The binder in this post, an antibody Fv, covers a mostly helical surface on a Streptomyces isomerase. The patch takes in parts of two helices, nearby loops and a little of one strand, and it mixes charged side chains with small and nonpolar ones. Every structure and binding outcome here is a computer prediction, not a measurement.

The target sequence: MPLITVDHSAGLDERLDHDGLAGAVHQACVDKVAARIPACKTTFRSAGENVVGDGAEPVQVLHVEIALLAGRTEEAKAALAETVLGLLPAHIQDPAGVHLSVEVRDLDPAYRSAIA

The starting design: VH: EVQLQESGPSLVKPSQTLSLTCSVTGDSITSGDWSWIRKFPGNKLEYMGYINFSGSTNYHPSLKSRISITRDTSKNQHYLQLSSVTTEDTATYYCANEFLDYWGEGTLVTVSA VL: DIVLTQSPATLSVTPGDSVSLSCRASQSVGYYLHWYQQKSHESPRLLIKYALMLESGIPSRFSGSGSGTDFTLSINSVETEDFGMYFCQQDQSNPLTFGGGTKLEIK

Here is the predicted structure of the unmutated complex.
Amino acid sequence: MPLITVDHSAGLDERLDHDGLAGAVHQACVDKVAARIPACKTTFRSAGENVVGDGAEPVQVLHVEIALLAGRTEEAKAALAETVLGLLPAHIQDPAGVHLSVEVRDLDPAYRSAIA
Amino acid sequence: EVQLQESGPSLVKPSQTLSLTCSVTGDSITSGDWSWIRKFPGNKLEYMGYINFSGSTNYHPSLKSRISITRDTSKNQHYLQLSSVTTEDTATYYCANEFLDYWGEGTLVTVSA
Amino acid sequence: DIVLTQSPATLSVTPGDSVSLSCRASQSVGYYLHWYQQKSHESPRLLIKYALMLESGIPSRFSGSGSGTDFTLSINSVETEDFGMYFCQQDQSNPLTFGGGTKLEIK
Repeated sequence: MPLITVDHSAGLDERLDHDGLAGAVHQACVDKVAARIPACKTTFRSAGENVVGDGAEPVQVLHVEIALLAGRTEEAKAALAETVLGLLPAHIQDPAGVHLSVEVRDLDPAYRSAIA
Repeated sequence: EVQLQESGPSLVKPSQTLSLTCSVTGDSITSGDWSWIRKFPGNKLEYMGYINFSGSTNYHPSLKSRISITRDTSKNQHYLQLSSVTTEDTATYYCANEFLDYWGEGTLVTVSA
Repeated sequence: DIVLTQSPATLSVTPGDSVSLSCRASQSVGYYLHWYQQKSHESPRLLIKYALMLESGIPSRFSGSGSGTDFTLSINSVETEDFGMYFCQQDQSNPLTFGGGTKLEIK
């Protein structure tokens, strides 16, 4: 049930190790919030356009959102976010200058899921 | 925000046990790992070990026969004990969080006869 | 144990100079290399995390570069408040280790 979204600049399309990044994030969820690997799902979204600040320089961005069932402390969610932030550079070619961010949030109580 | 504060005696005699307390506020000690670090005269830093959220410990190999890190979750405190100290254990002792971005103020412990 | 070797041991500079501090690891630590500043009578202060990332609240004149075994902390236009000790630290492998430090002092 960890739902993970990686939103990133199109300029990173050829620079990301998708499988390695997803695997590392899934393992961090296991280690930090007791997730199960089969329940972890990562989707990559390539943005066609991005603007950073005043738009004067081309800046690549990558944002990871991790949505969890409610019930973890704010401290546990912060530790997961920091752990995931730290593993990102190893999965990006030439990561210097890339603006990286990670957010952990709770899924809405009305959340439902199934396998068809 | 997390705050850490070391406390304990500033003078310990050789062969005795050094005992320090780290008091943590702004976070539960069961939410992460908590570390002890010391700085020797001459500005040399040594990572001593940690206690994780479940109470399990990991110690620097050179200290493992003399070090004990324990906790009291009801007081939100963790503790360092270092047995059989010598003058070479004179240092400033710090506690810190898992990511070493929050440190206590440090406490100087002198080992002297 | 992963040994971190910092050089030079001491840098004497005039405010306004730009400097680079080196940290070399005895084996690869990937990006798990962090930089700290410690001024007299203060606790260590995190400057750069994961080799490249500027910690919140740290002036932009500080930057980090490198990966694997060779790392650099750069200070563009040193200010008087920057004098003190600088340490690198790795958390790729237990035990966590620190470098021996570089002292940045006024010329």

Binder residues carry the prefix VH or VL, and all others belong to the target. Numbering runs sequentially along each chain rather than following an antibody scheme. Each mutant is compared with the parent sequence, meaning the best design so far.

What happens with VH E98G and VL M53L together? The mutant ranks far lower, with no reliable placement on the target. In the parent sequence, VH Glu98 in CDR-H3 forms a salt bridge with Lys32, and VL Met53 in CDR-L2 lies against Leu85 and Pro89. Glycine cannot supply that charge, though this pair alone doesn't show which mutation is responsible.

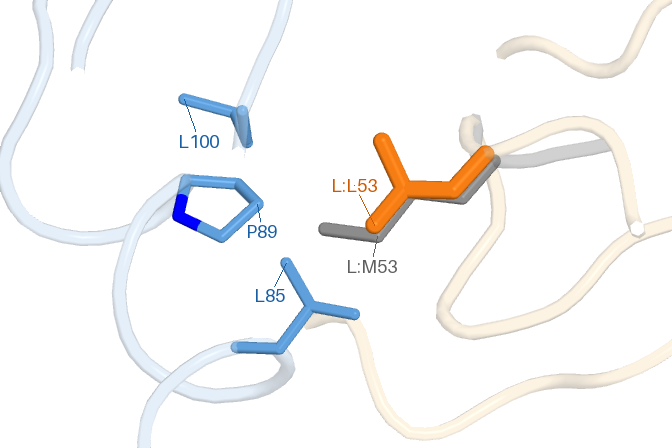
VL M53L near Leu85, Pro89 and Leu100, with the old side chain gray, the new one orange and target residues blue. These views use one predicted model apiece and draw its polar contacts as dashes; the discussion ignores those that don't recur across predictions.

How does VL Y32N/Y50V fare? It is predicted to impair binding severely. VL Tyr32 in CDR-L1 only grazes Gly86 and Leu87, but VL Tyr50 in CDR-L2 hydrogen-bonds to Glu82 and rests against Gly86. Valine has neither the hydroxyl nor the reach, a plausible reason why no convincing complex emerges.

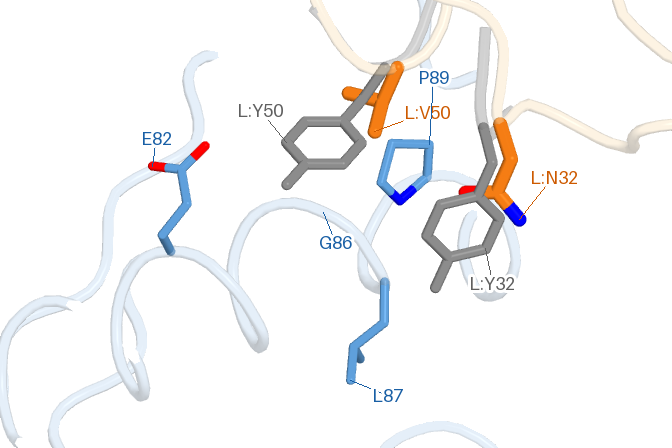
VL Y32N/Y50V laid onto the parent's pose, beside Glu82, Gly86, Leu87 and Pro89.

What about VL Y32Q? This mutation is predicted to stabilize the complex, and it joins the parent sequence. Where tyrosine made only glancing contact, VL Gln32 hydrogen-bonds to the backbone of Gly86. Glycine leaves its backbone accessible, which likely suits a slender, flexible amide.

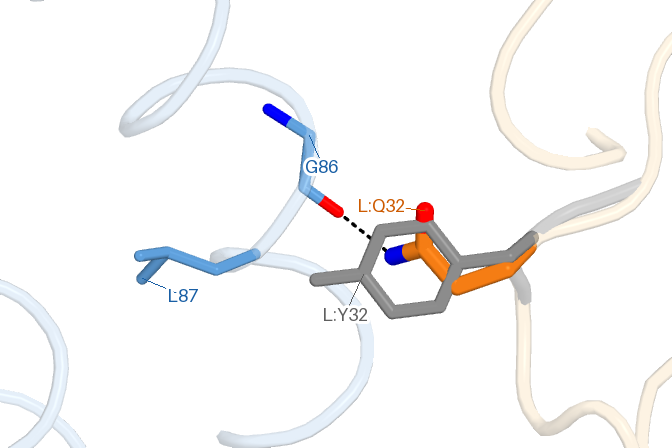
VL Y32Q beside Gly86 and Leu87.

Where does VH S31L with VL M53L land? It ranks lower. VH Ser31 in CDR-H1 sits against Glu75, whereas leucine there merely brushes Ala76. VL Leu53 keeps Leu85 but trades Pro89 for Leu100. Either shift could be the cost. Since this mutant still docks with VL M53L, the earlier collapse may owe more to VH E98G.

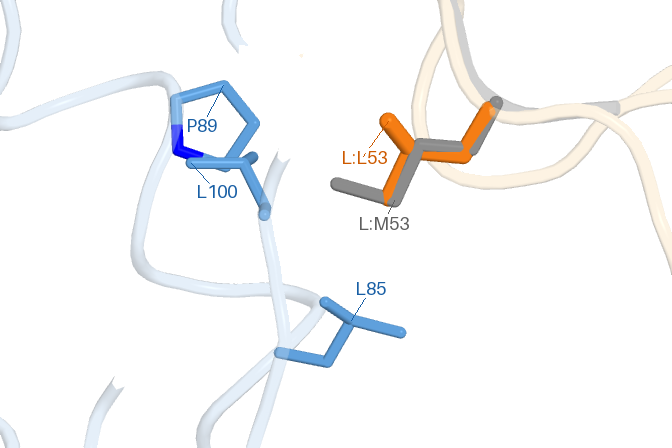
VL M53L among Leu85, Pro89 and Leu100.

What does VL Y50T do? It is predicted to destabilize the complex badly, leaving no trustworthy binding mode. Threonine has a hydroxyl, but holds it much closer to the backbone. The inference is that VL Tyr50 needs its long aromatic ring both to cover Gly86 and to reach Glu82.

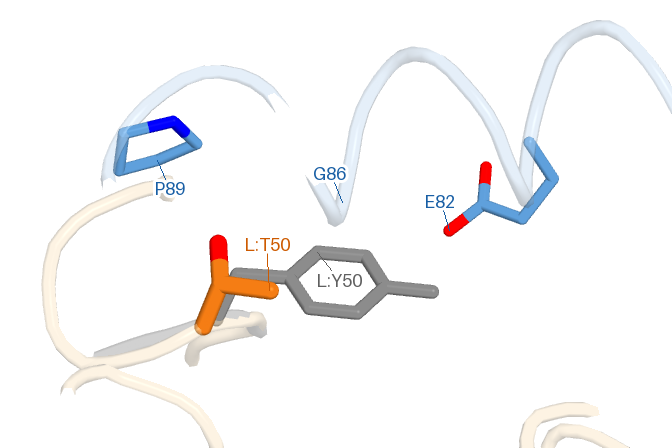
VL Y50T laid onto the parent's pose, near Glu82, Gly86 and Pro89.

And two serines, VL Y31S/Y50S? The ranking falls steeply, and the Fv finds no definite position. VL Tyr31 in CDR-L1 normally lies across Pro89, Ala90 and Pro95, a nonpolar patch well suited to a ring. Serine is probably too small to replace either tyrosine, although changing VL Tyr50 alone has already been enough for such a drop.

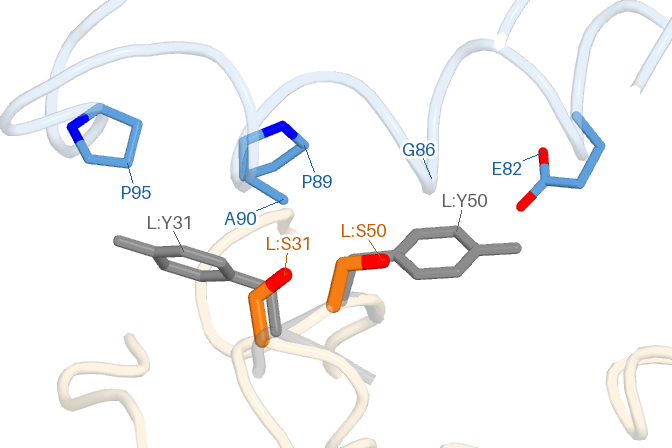
VL Y31S/Y50S laid onto the parent's pose, with Glu82, Gly86, Pro89, Ala90 and Pro95.

What comes of pairing VH F53Y with VL K49M? Predicted binding is greatly impaired, and the docking becomes uncertain. VH Phe53 in CDR-H2 has only a faint contact with Asp31, while VL Lys49, a framework residue, forms a salt bridge with Glu82. Methionine has a similar shape but no charge, making it the likelier culprit, though neither mutation is tested alone.

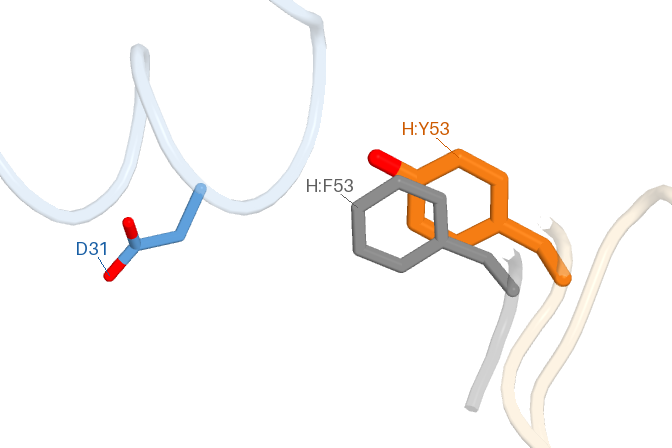
VH F53Y laid onto the parent's pose, next to Asp31.

How about VH D27H plus VL Y31V? This mutant ranks far below the parent sequence and has no dependable pose. Histidine removes the negative charge that VH Asp27 in CDR-H1 holds against Glu75, which ought to ease repulsion. Valine, however, probably cannot span Pro89, Ala90 and Pro95 as VL Tyr31 does, and any benefit may be masked.

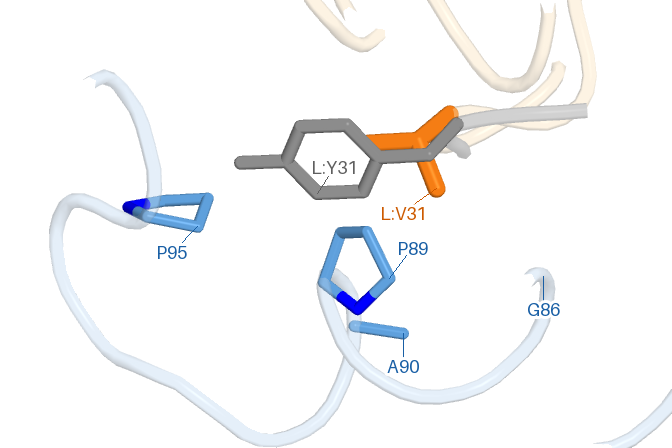
VL Y31V laid onto the parent's pose, near Gly86, Pro89, Ala90 and Pro95.

What is the effect of VH D27G/G32V? The pair is predicted to improve binding, and both mutations carry forward. VH Gly27 hardly meets Glu75, and the like charge is gone. Meanwhile VH Val32, also in CDR-H1, settles against Glu75, where glycine had no lasting contact. Less repulsion, added packing or both could account for the gain.

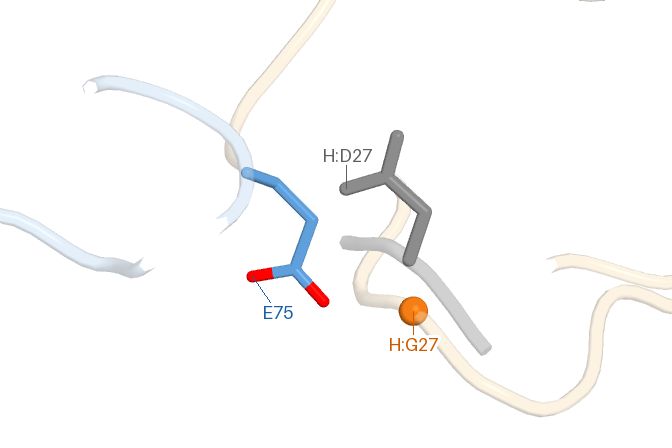
VH D27G beside Glu75.

Does VH S54R change anything? The ranking stays about level, so the parent sequence stands. VH Ser54 in CDR-H2 has no persistent target contact, and arginine just skims Val30, Asp31 and Ala34 without forming a salt bridge. Elsewhere, VL Lys49 gains some packing against Glu82. These additions seem too marginal to matter.

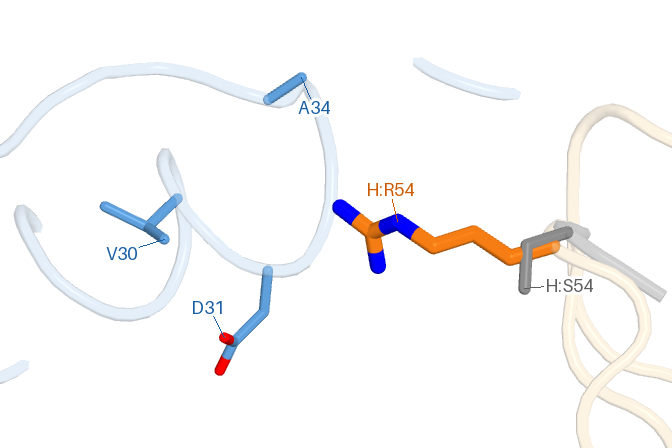
VH S54R near Val30, Asp31 and Ala34.

How does VH F53N/F99L compare? It is predicted to destabilize the complex sharply, with no clear placement remaining. VH Phe99 in CDR-H3 nestles against Ala79 and Glu82, and the smaller leucine may fill that space poorly. VH Phe53 is only lightly engaged with Asp31, but it has now changed in two mutants that both plummet, so it cannot be cleared.

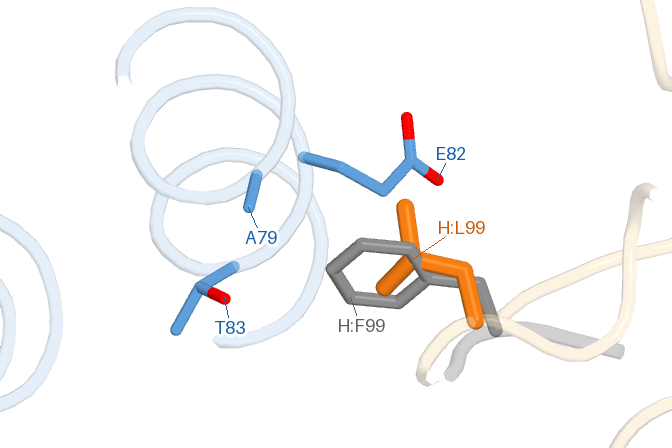
VH F99L beside Ala79, Glu82 and Thr83.

What follows from VH D101T with VL D91S? The mutant ranks higher and becomes the parent sequence. Neither position, in CDR-H3 and CDR-L3 respectively, holds a steady target contact before or after, so contacts don't explain the result. Shedding two negative charges might help near a surface bearing Glu75 and Glu82, but that is conjecture.

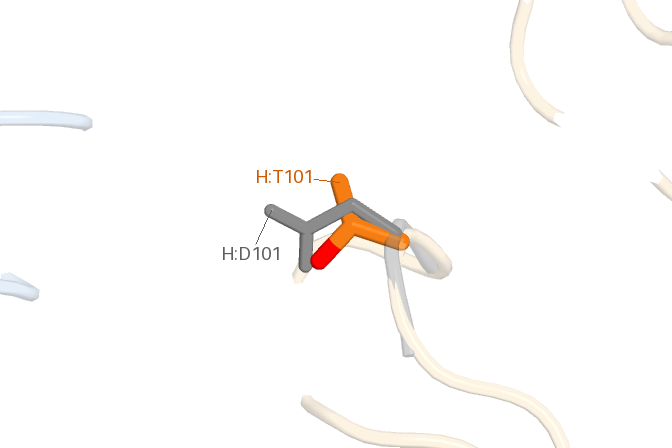
VH D101T, with no target residue close enough to be drawn.

What about VL Y31I/Y50L? Binding is predicted to suffer heavily, and the Fv again lacks a credible pose. Both replacements are hydrophobic, but neither offers a flat ring for the proline patch or Gly86, and leucine cannot hydrogen-bond to Glu82. Nonpolar bulk alone appears insufficient for at least one of these sites.

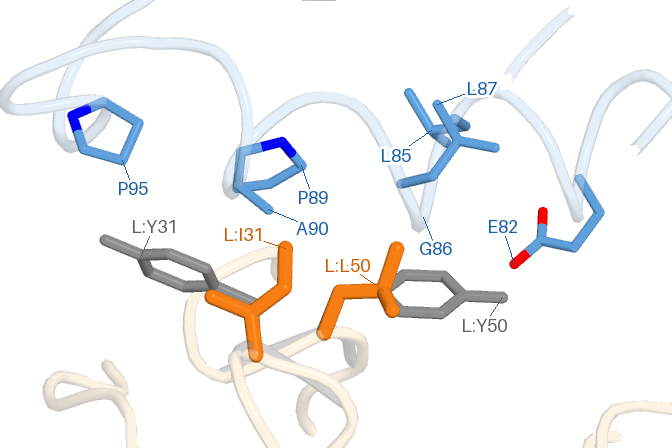
VL Y31I/Y50L laid onto the parent's pose, facing a stretch that includes Glu82, Gly86, Pro89 and Pro95.

How does VH V32T do alongside VL L52Y? The combination is predicted to impair binding. VH Thr32 stays against Glu75, as valine did. In CDR-L2, VL Tyr52 contacts Pro89 and Ala96 but gives up the contact that leucine had with Pro95. The larger ring may fit this loop less well, though the more polar threonine could also contribute.

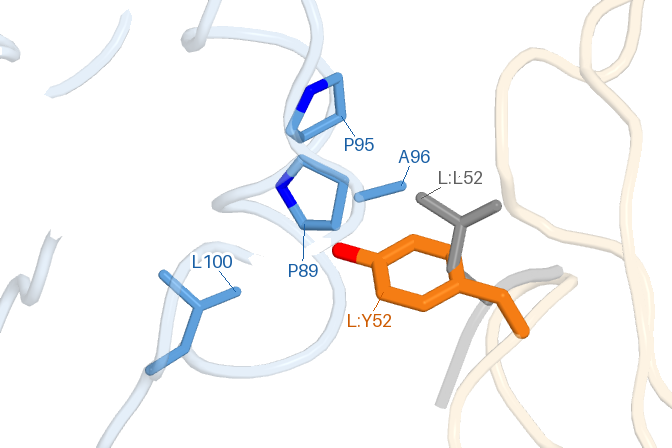
VL L52Y among Pro89, Pro95, Ala96 and Leu100.

What happens with VH F99W and VL K49R? The mutant ranks much lower, and its position on the target is unresolved. Both mutations keep the chemical class while adding size. VH Phe99 and VL Lys49 converge on Glu82, one by packing and one by a salt bridge, so there may be little room for a larger ring or a guanidinium group. Their separate effects are unknown.

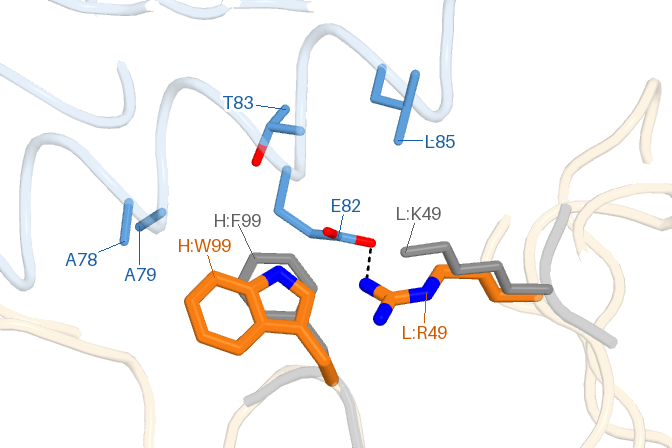
VH F99W and VL K49R around Ala78, Ala79, Glu82, Thr83 and Leu85.

And VL Y31S by itself? It is predicted to destabilize the complex drastically, with no firm pose left. Serine presumably leaves Pro89, Ala90 and Pro95 uncovered. This mutant isolates the importance of VL Tyr31, and suggests that its loss contributed to the earlier drops involving serine, valine and isoleucine there.

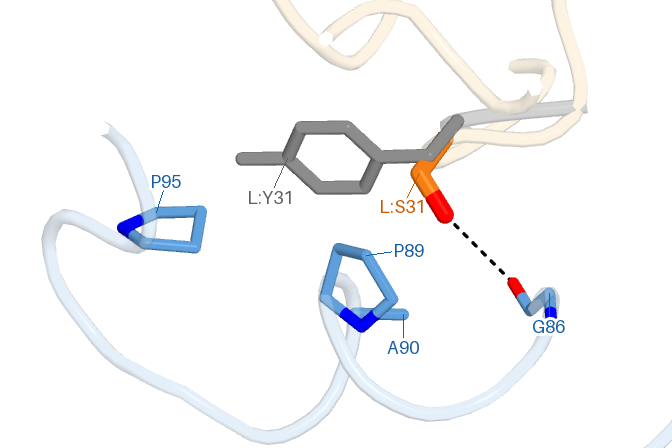
VL Y31S laid onto the parent's pose, near Gly86, Pro89, Ala90 and Pro95.

The best design overall carries VH D27G/G32V/D101T and VL Y32Q/D91S. It ranks far higher than the starting design, and its interface is predicted with confidence.

Its sequence: VH: EVQLQESGPSLVKPSQTLSLTCSVTGGSITSVDWSWIRKFPGNKLEYMGYINFSGSTNYHPSLKSRISITRDTSKNQHYLQLSSVTTEDTATYYCANEFLTYWGEGTLVTVSA VL: DIVLTQSPATLSVTPGDSVSLSCRASQSVGYQLHWYQQKSHESPRLLIKYALMLESGIPSRFSGSGSGTDFTLSINSVETEDFGMYFCQQSQSNPLTFGGGTKLEIK

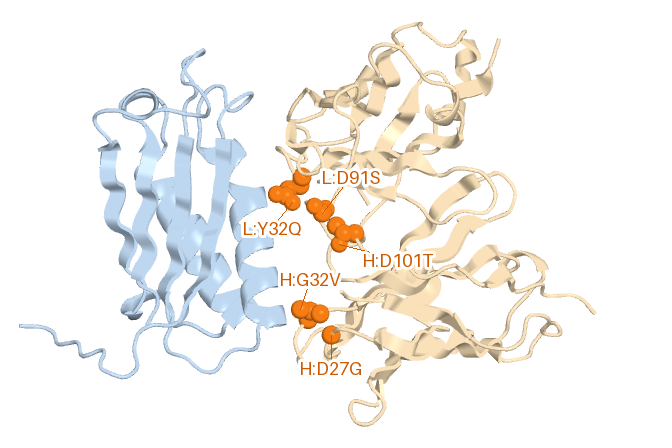
The whole final complex, with the target pale blue, the binder pale orange and side chains that differ from the start as orange spheres.

So what does this target want? The predictions most clearly favor two tyrosines: VL Tyr31 across Pro89, Ala90 and Pro95, and VL Tyr50 over Gly86 with a hydrogen bond to Glu82. They also favor glutamine at VL position 32, bonding to the Gly86 backbone.

On evidence from paired mutations only, they favor keeping two salt bridges, VL Lys49 to Glu82 and VH Glu98 to Lys32, along with VH Phe99 against Ala79 and Glu82. The same caveat applies to the nonpolar VL Leu52 at Pro95 and VL Met53 at Leu85 and Pro89. Around Glu75, the preferred CDR-H1 is compact and uncharged, with VH Gly27, VH Val32 and VH Ser31, which hydrogen-bonds to Thr73 in the final model.

The predictions argue against swapping either key tyrosine for a small or aliphatic residue and, more tentatively, against neutralizing the salt bridges, enlarging the side chains around Glu82 or placing an acid beside Glu75.